# Fitting an antibody Fv to a RelE/ParE family toxin

The most distinctive residue of this site is the target's very first, a methionine that lodges between the antibody's heavy and light chains. The target is a bacterial RelE/ParE family toxin from a type II toxin-antitoxin system.

Target sequence: MHELIFTPQADADLREIENNPSQRNILKAVRKCLGLLETNLRHPSLETHEFRSLKGLNGEKVYEAYVQQKTPGAYRVFWYYGPERGMITIVAITPHP

Starting Fv: VH: QVQLQESGPGLVKPSETLSLTCTVSGFSLTRYALHWVRQAPGKGLEWLGVIAYGGLINYNTPFTSRLTISVDTSKNQFSLKLSSVTAADTAVYYCARASSSAIAHWGQGTLVTVSS VL: EIVLTQSPDFQSVTPKEKVTITCRASQSVGSSLHWYQQKPDQSPKLLIKHANELESGIPSRFSGSGSGTDFTLTINSLEAEDAATYYCQQTYEGPLTFGQGTKLEIK

In silico complex, binder last:
């Protein structure tokens, strides 16, 4: 299990999804992805892998987790371990770049 | 200041539903994993379940058919319902909040006795 | 399910002595193991998180070590107030589990 820390960018990304009534299904899938990151980071549905073109503020490896399918333009959650043990920082919540 | 406080009936009849509420303050109820833990008299700690970000819930395996955890953000409360109770469900019940996955904040606990 | 087995179940100890409590996991939990103290009629209190990180406000006589399957809580100079039951807990994998507890008494 991990505690989730949100960057200002990740908070803004989530708020944009929350404020769009046509994205209710995406919002539900994003929230489930975040809950799995918090409770079971190794859950197979996350399909977690390193995203090598990004680093955290202190050079941390950035990982990509998959948000549920069934929607076009599938979303990803980008995160890194830290700032402390037992924490992960959510960097962005965006459609696949 | 982080605070959690359990409330509910101290006595429940067998076969009925045990219902407890945890009232929280000093933090956003939706931003932290929230746990229920119990302890039978003279026994060890038993993890019951967690409600995590976005309302994701995980129950301990023996309780999956009887346990319901829910949240009411407007009241700063999260709740436990345990159906079909027996004397084996007599315990002190704790609500708790994790920090960095460790359970850093505990309520005072409330004793629930299952007796006819 | 990950079973945590503590040793000993009970220990009677003299003040100022070093006390060692062990916790063995049935499979690796990495560093996701935490230690709690519980005094009679009180809530558990977090002592050590992530195997070896001392929680804020906990006396420095408490320390933790280990990783994987074998973990140790150490009290370097026991004080009378340390009479309590001690639990390890893993948060590596659900369901979350506690050790059975170790009760310390003062001689």
């Amino acid at each position: 299990m991990h505690e989730l820390i949100f960057t200002p960018q990740a908070d803004a990304d989530l708020r944009e999804i929350e404020n769009n009534p046509s994205q209710r299904n995406i919002l539900k899938a994003v929230r489930k992805c975040l809950g799995l990151l918090e409770t079971n980071l190794r859950h197979p549905s996350l399909e977690t892998h390193e995203f090598r073109s990004l680093k955290g503020l202190n050079g941390e490896k950035v990982y990509e987790a998959y948000v549920q399918q069934k929607t076009p333009g599938a979303y990803r959650v980008f995160w890194y371990y830290g700032p402390e043990r037992g924490m992960i920082t959510i960097v962005a919540i965006t459609p696949h770049p | 200041q982080v605070q959690l406080q359990e409330s509910g009936p101290g006595l429940v009849k067998p076969s009925e539903t045990l219902s407890l509420t945890c009232t929280v303050s000093g933090f956003s109820l939706t931003r932290y994993a929230l746990h229920w833990v119990r302890q039978a008299p003279g026994k060890g700690l038993e993890w019951l379940g967690v409600i995590a970000y976005g309302g994701l819930i995980n129950y301990n395996t023996p309780f999956t058919s009887r346990l319901t955890i829910s949240v009411d953000t407007s009241k700063n409360q999260f709740s436990l319902k345990l159906s079909s109770v027996t004397a084996a469900d007599t315990a002190v019940y704790y609500c708790a909040r994790a920090s960095s996955s460790a359970i850093a904040h505990w309520g005072q606990g409330t004793l629930v006795t299952v007796s006819s | 399910e990950i079973v945590l087995t503590q040793s000993p179940d009970f220990q009677s100890v003299t003040p100022k002595e070093k006390v060692t409590i062990t916790c063995r996991a049935s499979q690796s939990v990495g560093s996701s193991l935490h230690w709690y103290q519980q005094k009679p009629d009180q809530s558990p209190k977090l002592l050590i998180k992530h195997a070896n990180e001392l929680e804020s406000g906990i006396p420095s006589r408490f320390s933790g070590s280990g990783s994987g399957t074998d973990f140790t809580l150490t009290i370097n100079s026991l004080e009378a107030e340390d009479a309590a039951t001690y639990y390890c807990q893993q948060t590596y994998e659900g369901p979350l589990t506690f050790g059975q507890g170790t009760k310390l008494e003062i001689k």

Every structure here is predicted, and every change in binding is computed from those structures, not measured. Numbering is sequential along each chain and follows no antibody scheme.

At the start, heavy H35, heavy S101 and light L96 surround target M1. Heavy Y53 lies against target L4, F6, R31 and L34, and heavy R31 pairs with target D11. The light chain also meets the target's loop arginines, R42 and R85. Each variant is compared with the parent, meaning the best design so far.

## 1. Light S32→Y

With light S32→Y, computed binding goes up. The serine in CDR-L1 has no lasting contact with the target, whereas tyrosine reaches target H2, rests against it and hydrogen-bonds to it. A long aromatic side chain with a polar tip probably suits a histidine that serine cannot reach. Nearby, heavy S101 trades its packing against target M1 for a hydrogen bond to that residue's backbone. The substitution is carried forward.

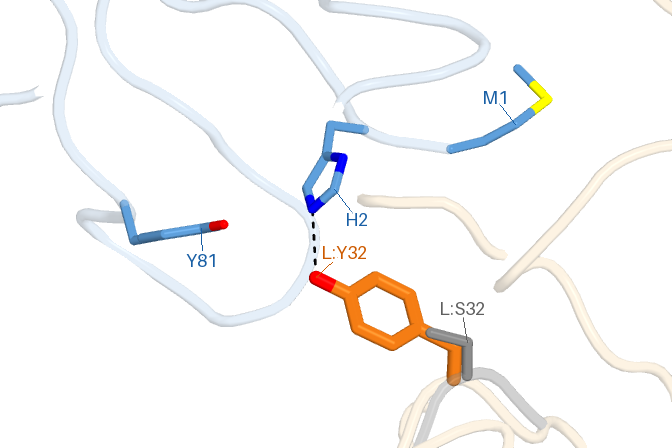
Light S32→Y beside target M1, H2 and Y81, with the old side chain gray, the new one orange and target residues blue. These views use one predicted model apiece and draw its polar contacts as dashes; a bond that most other predictions lack is treated as absent in the text.

## 2. Light S31→D and E55→L

Light S31→D plus light E55→L outperforms the parent in silico. Light S31 only grazes target R85, but aspartate forms a salt bridge with it. Light position 55 has no steady target contact with either side chain. The new charge pair is the likelier explanation, though neither substitution is tested alone. Both are kept, even though light E53 now sits near the like charge of target E84.

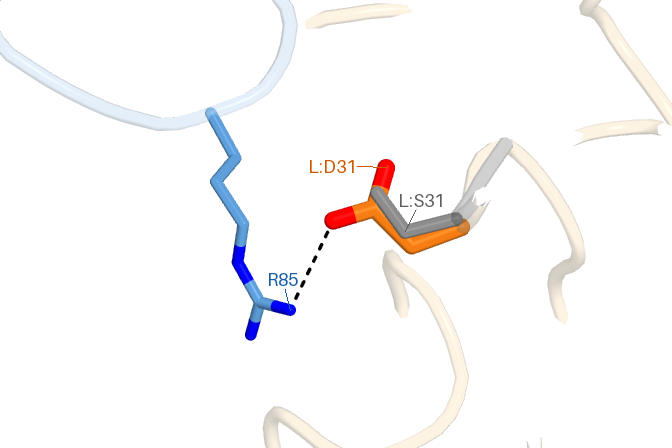
Light S31→D beside target R85.

## 3. Heavy Y53→L and S101→T, light Y92→F

Combining heavy Y53→L, heavy S101→T and light Y92→F sends computed binding sharply down. The complex cannot be placed reliably, so only the old contacts offer clues. Heavy Y53 covers target L4, F6, R31 and L34, a patch that leucine may be too small to span. But heavy S101 at target M1 and light Y92 at target R42 change too, so the cause stays open.

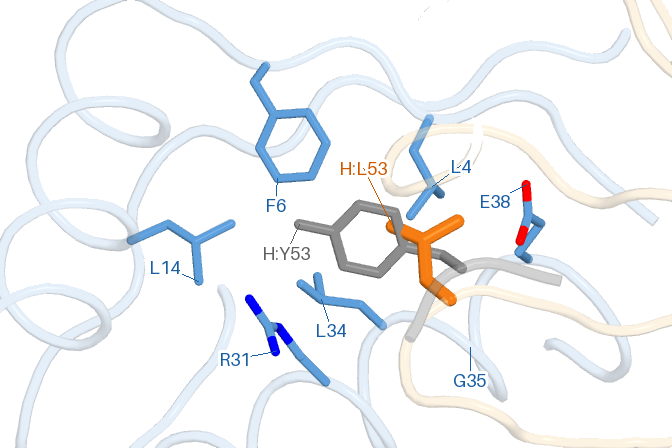
Heavy Y53→L among target L4, F6, R31, L34 and E38.

## 4. Heavy A33→N, light H50→E and E53→D

The variant carrying heavy A33→N, light H50→E and light E53→D underperforms badly in silico. It has no trustworthy pose. In the parent, light H50 and E53 both engage target R85, and heavy A33 sits at the edge of target M1 and E38. Another acid might be repelled by target E84, the shorter aspartate might miss the arginine, or asparagine might crowd the alanine's space.

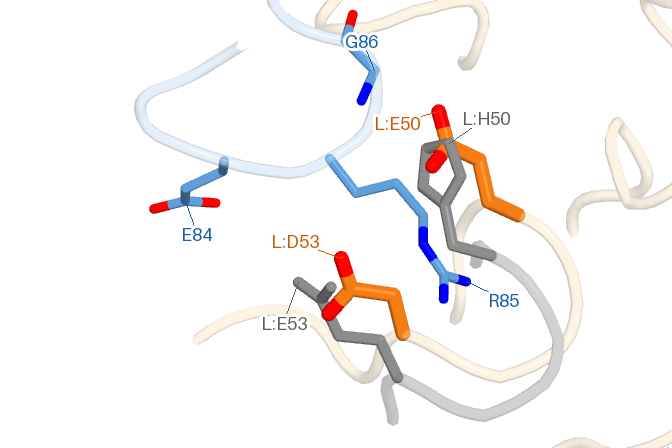
Light H50→E and E53→D with target E84, R85 and G86.

## 5. Heavy Y32→T and S100→A, light D31→I

Computed binding falls steeply with heavy Y32→T, heavy S100→A and light D31→I. Isoleucine still touches target R85 but cannot form the salt bridge, and light H50 loses its backbone hydrogen bond to that arginine. Heavy T32 gives up a faint contact with target E3, while heavy A100 keeps its backbone bond to E3 and lies against target G86 and M87. Weaker polar contact with target R85 is a plausible cause, but it is not isolated.

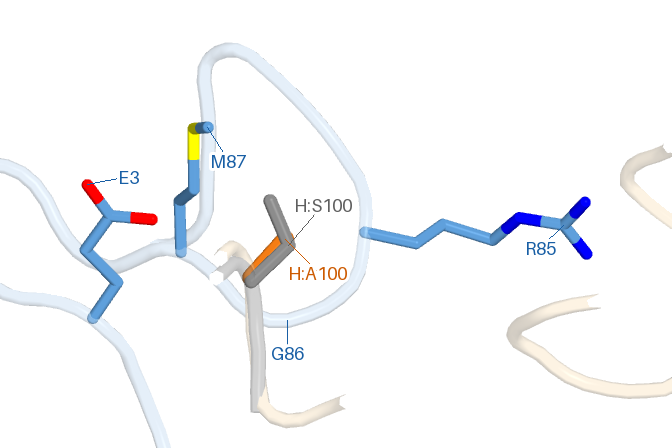
Heavy S100→A with target E3, R85, G86 and M87.

## 6. Heavy S101→E, light D31→A

Heavy S101→E together with light D31→A falls far below the parent in silico, and its position on the target is uncertain. Alanine cannot maintain the salt bridge to target R85. Glutamate puts a longer, charged side chain where serine hydrogen-bonds to the backbone of target M1. Either change could account for the loss.

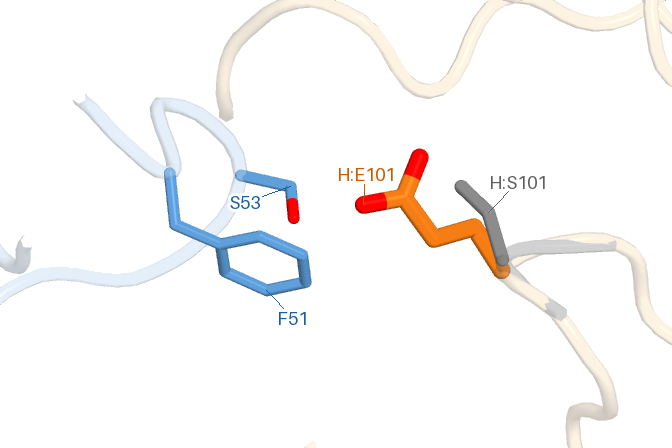
Heavy S101→E with target F51 and S53, the parent overlaid on the variant's pose.

## 7. Heavy A33→G and S101→T, light E93→Y

A large drop in computed binding follows heavy A33→G, heavy S101→T and light E93→Y. No dependable structure emerges. In the parent, heavy A33 only brushes target M1 and E38, as light E93 does target R42. Heavy S101→T also appears in variant 3, which suggests that a branched side chain fits poorly beside target M1, although it has company both times.

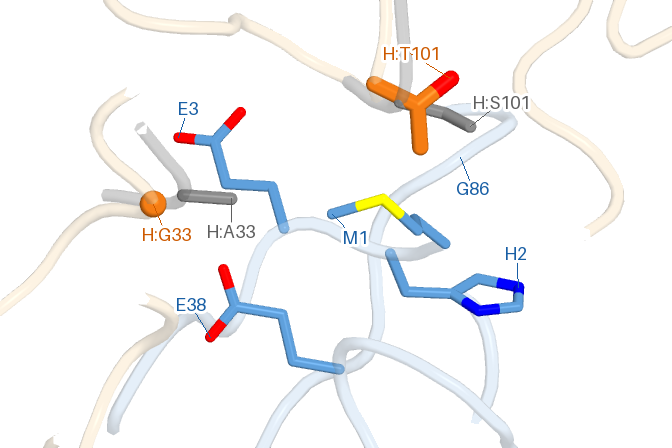
Heavy S101→T and A33→G with target M1, H2, E3, E38 and G86.

## 8. Heavy S100→D, light Y92→D

Pairing heavy S100→D with light Y92→D lowers computed binding greatly. Light D92 gains a salt bridge to target R42. Heavy D100 keeps the backbone bond to target E3 and hydrogen-bonds to the backbone of target G86, but it brings its negative charge close to target E84. Elsewhere, heavy Y53 loses its contact with target R31. Repulsion between the acids may outweigh the new polar contacts.

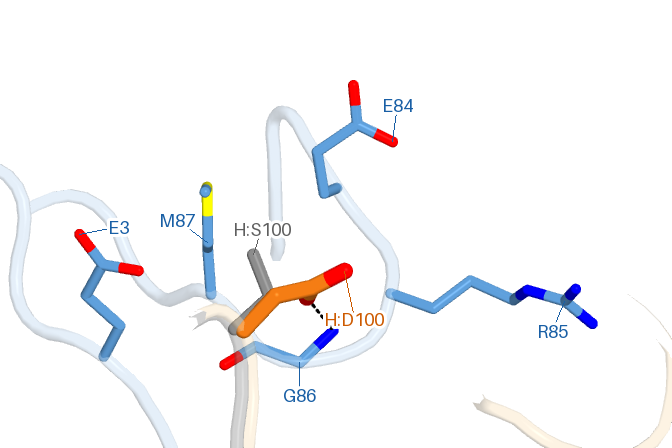
Heavy S100→D with target E3, E84, R85, G86 and M87.

## 9. Heavy A33→L and L56→W, light K49→R

With heavy A33→L, heavy L56→W and light K49→R, the design underperforms by a wide margin in silico. Yet heavy L33 now presses against target M1 and E38, and heavy W56 adds target K32 to leucine's contacts with G35, L36 and T39. Light R49, in the framework, only skims target E84. These contacts do not explain the loss, and they show that more packing need not improve a design.

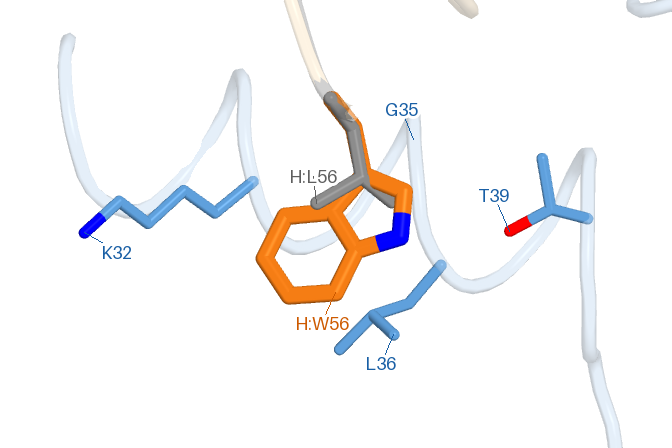
Heavy L56→W with target K32, G35, L36 and T39.

## 10. Light Y92→D

On its own, light Y92→D leaves computed binding about level. This CDR-L3 position keeps its backbone hydrogen bond to target R42 and exchanges aromatic packing for a salt bridge, apparently an even trade. The parent stays. The result also points to heavy S100→D as the likely problem in variant 8.

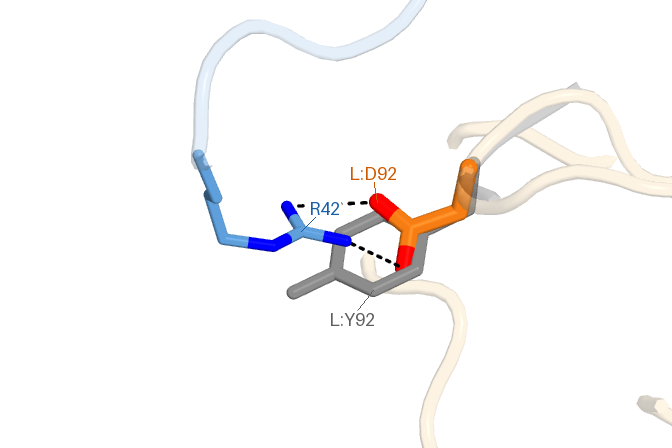
Light Y92→D beside target R42.

## 11. Light N52→D

Light N52→D roughly ties with the parent in silico and is not kept. In CDR-L2, a hydrogen bond to target R85 becomes a salt bridge. That arginine already pairs with light D31 and E53, so further negative charge may have little to add.

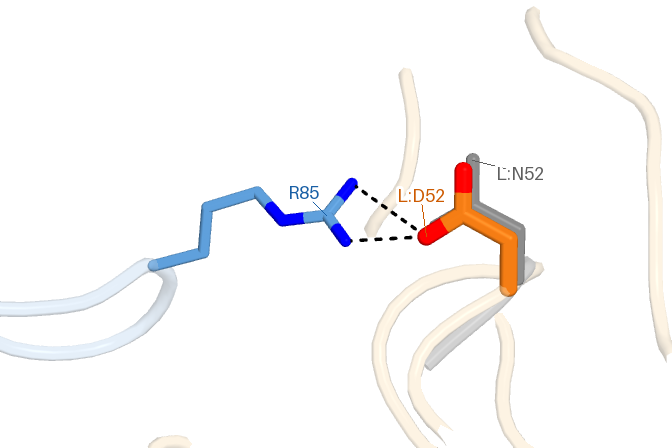
Light N52→D beside target R85.

## 12. Heavy A52→Y, light Y32→R

Under heavy A52→Y and light Y32→R, computed binding goes far down. The predicted arrangement is unreliable. Heavy A52 lies just off target G35, E38 and T39, where a tyrosine may not fit against the helix. Arginine at light 32 removes the ring that rests on target H2. The two effects cannot be separated.

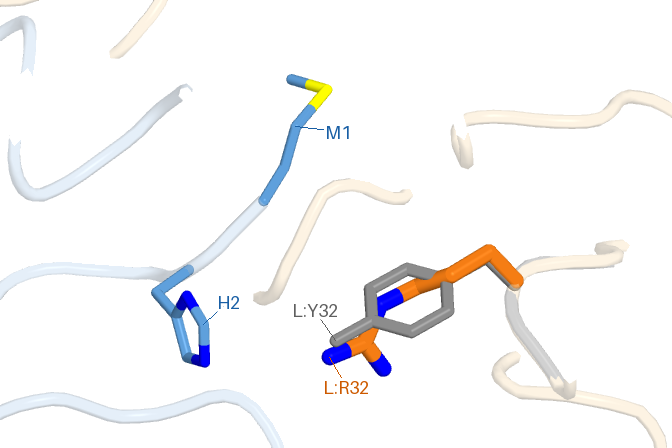
Light Y32→R with target M1 and H2, the parent overlaid on the variant's pose.

## 13. Light Y32→S and Y92→D

Light Y32→S combined with light Y92→D underperforms the parent in silico. Light D92 again pairs with target R42, but serine loses both the packing and the hydrogen bond at target H2, and heavy S101 no longer bonds to the backbone of target M1. Since light Y92→D alone is neutral, the missing tyrosine is the probable cause, in agreement with variant 1.

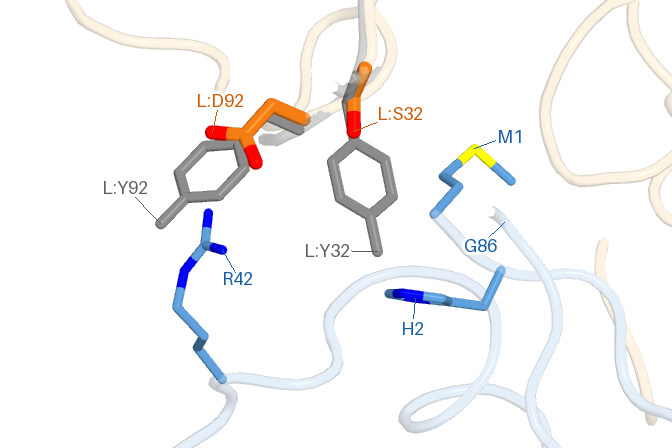
Light Y92→D and Y32→S with target M1, H2, R42 and G86.

## 14. Heavy S100→G

Heavy S100→G makes little difference to computed binding, so the parent stands. Glycine loses the packing against target M87 but keeps the backbone hydrogen bond to target E3, while heavy Y32 settles against E3 too. This CDR-H3 position seems to work mainly through its backbone.

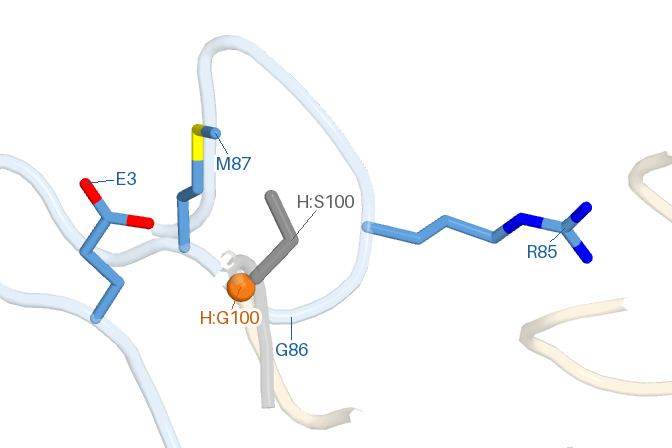
Heavy S100→G with target E3, R85, G86 and M87.

## 15. Heavy I57→T, light H50→I and Y92→D

Computed binding rises with heavy I57→T, light H50→I and light Y92→D. Light I50 loses histidine's hydrogen bond to the backbone of target R85, but keeps its own backbone bond and its packing there. Light D92 pairs with target R42, and heavy position 57 has no steady target contact before or after.

Elsewhere, heavy R31 now lies against target F6, heavy S99 hydrogen-bonds to target E3, and light E53 regains its packing with target R85. The gain may reflect this wider settling, and no single substitution can claim it. All three enter the new parent.

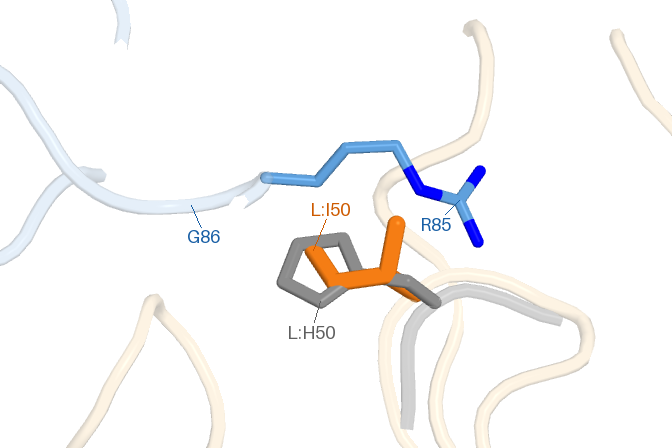
Light H50→I beside target R85 and G86.

## 16. Heavy Y32→D and G54→D, light N52→Q

Heavy Y32→D, heavy G54→D and light N52→Q together underperform severely in silico, leaving no credible pose. In the parent, heavy Y32 rests on target E3, so an aspartate there could meet repulsion. Heavy G54, close to target R31, may lack room for a side chain, and glutamine could disturb the hydrogen bond from light position 52 to target R85.

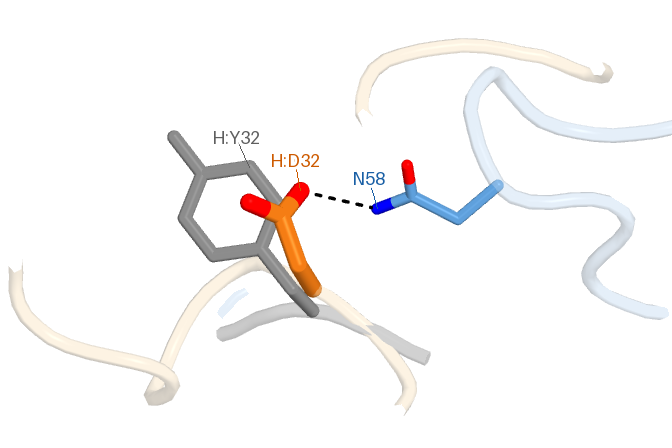
Heavy Y32→D with target N58, the parent overlaid on the variant's pose.

## 17. Light N52→Y

Computed binding holds about steady with light N52→Y, which is not adopted. Tyrosine preserves the hydrogen bond to target R85 and adds packing against it. Asparagine, aspartate and tyrosine all offer this arginine a polar partner, which may be all that the position contributes.

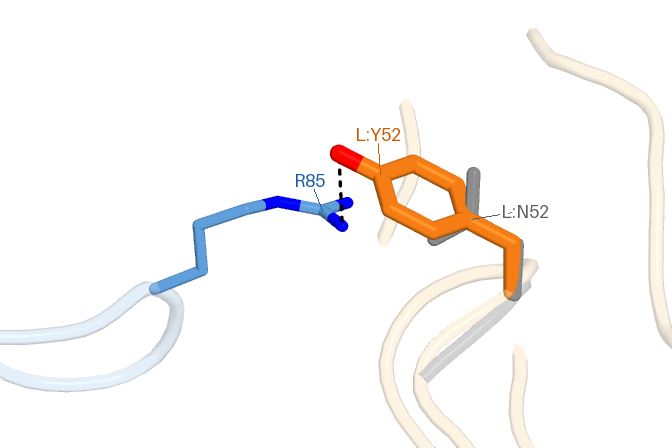
Light N52→Y beside target R85.

## 18. Heavy S100→G

Tried in the current parent, heavy S100→G is again about neutral in silico. Glycine adds a backbone-to-backbone hydrogen bond with target E3, while heavy S99 loses its bond to the same residue. The changes plausibly cancel, and serine stays.

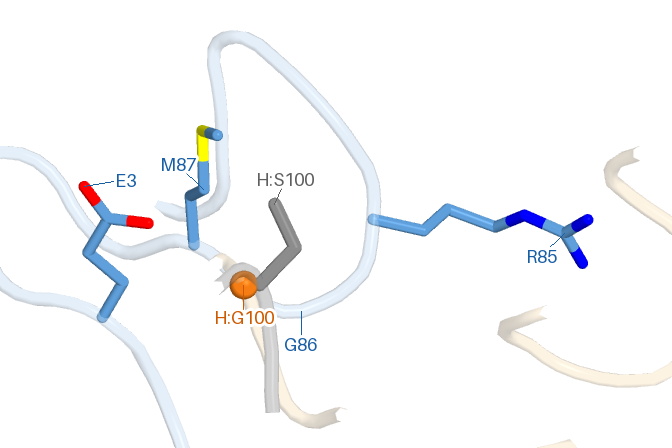
Heavy S100→G with target E3, R85, G86 and M87.

## The resulting design and what the target wants

The best design is variant 15, which far outperforms the starting Fv in silico and has a confidently predicted interface. It carries heavy I57→T and light S31→D, S32→Y, H50→I, E55→L and Y92→D.

Final Fv: VH: QVQLQESGPGLVKPSETLSLTCTVSGFSLTRYALHWVRQAPGKGLEWLGVIAYGGLTNYNTPFTSRLTISVDTSKNQFSLKLSSVTAADTAVYYCARASSSAIAHWGQGTLVTVSS VL: EIVLTQSPDFQSVTPKEKVTITCRASQSVGDYLHWYQQKPDQSPKLLIKIANELLSGIPSRFSGSGSGTDFTLTINSLEAEDAATYYCQQTDEGPLTFGQGTKLEIK

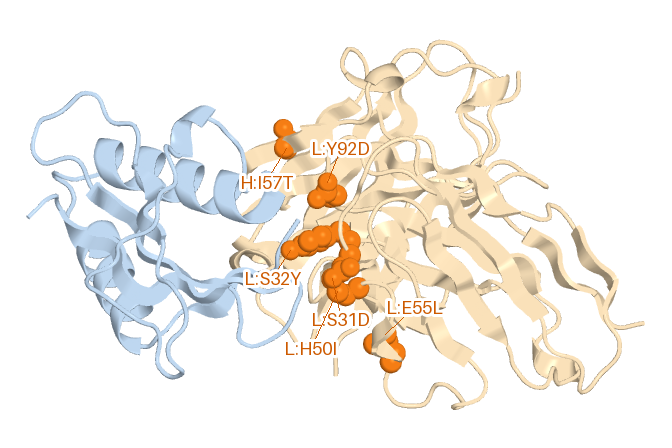
The whole final complex, with the target pale blue, the binder pale orange and side chains that differ from the start as orange spheres.

The predictions favor a binder that encloses the target's N-terminus. Tyrosine at light 32, against target H2, has the clearest support. Heavy H35 and light L96 pack around target M1, while heavy S101 and light T91 bond to its backbone. Every variant that replaces heavy S101 fares poorly, though always alongside other substitutions.

Around target R85, the predictions favor acids at light 31 and 53, a packing side chain such as isoleucine at light 50, and a hydrogen-bonding one at light 52. Target R42 accepts either tyrosine or aspartate at light 92. On the heavy chain, the favored design keeps aromatic Y53 on the patch around target F6, L56 against the helix, and R31 paired with target D11. Serine or glycine suffices at heavy 100 for the backbone bond to target E3.

On the less certain evidence of combined substitutions, the predictions argue against acids at heavy 32, 100 and 101, near the target's N-terminus, E3 and E84, and against extra bulk at heavy 33, 52 and 56, which face its helix.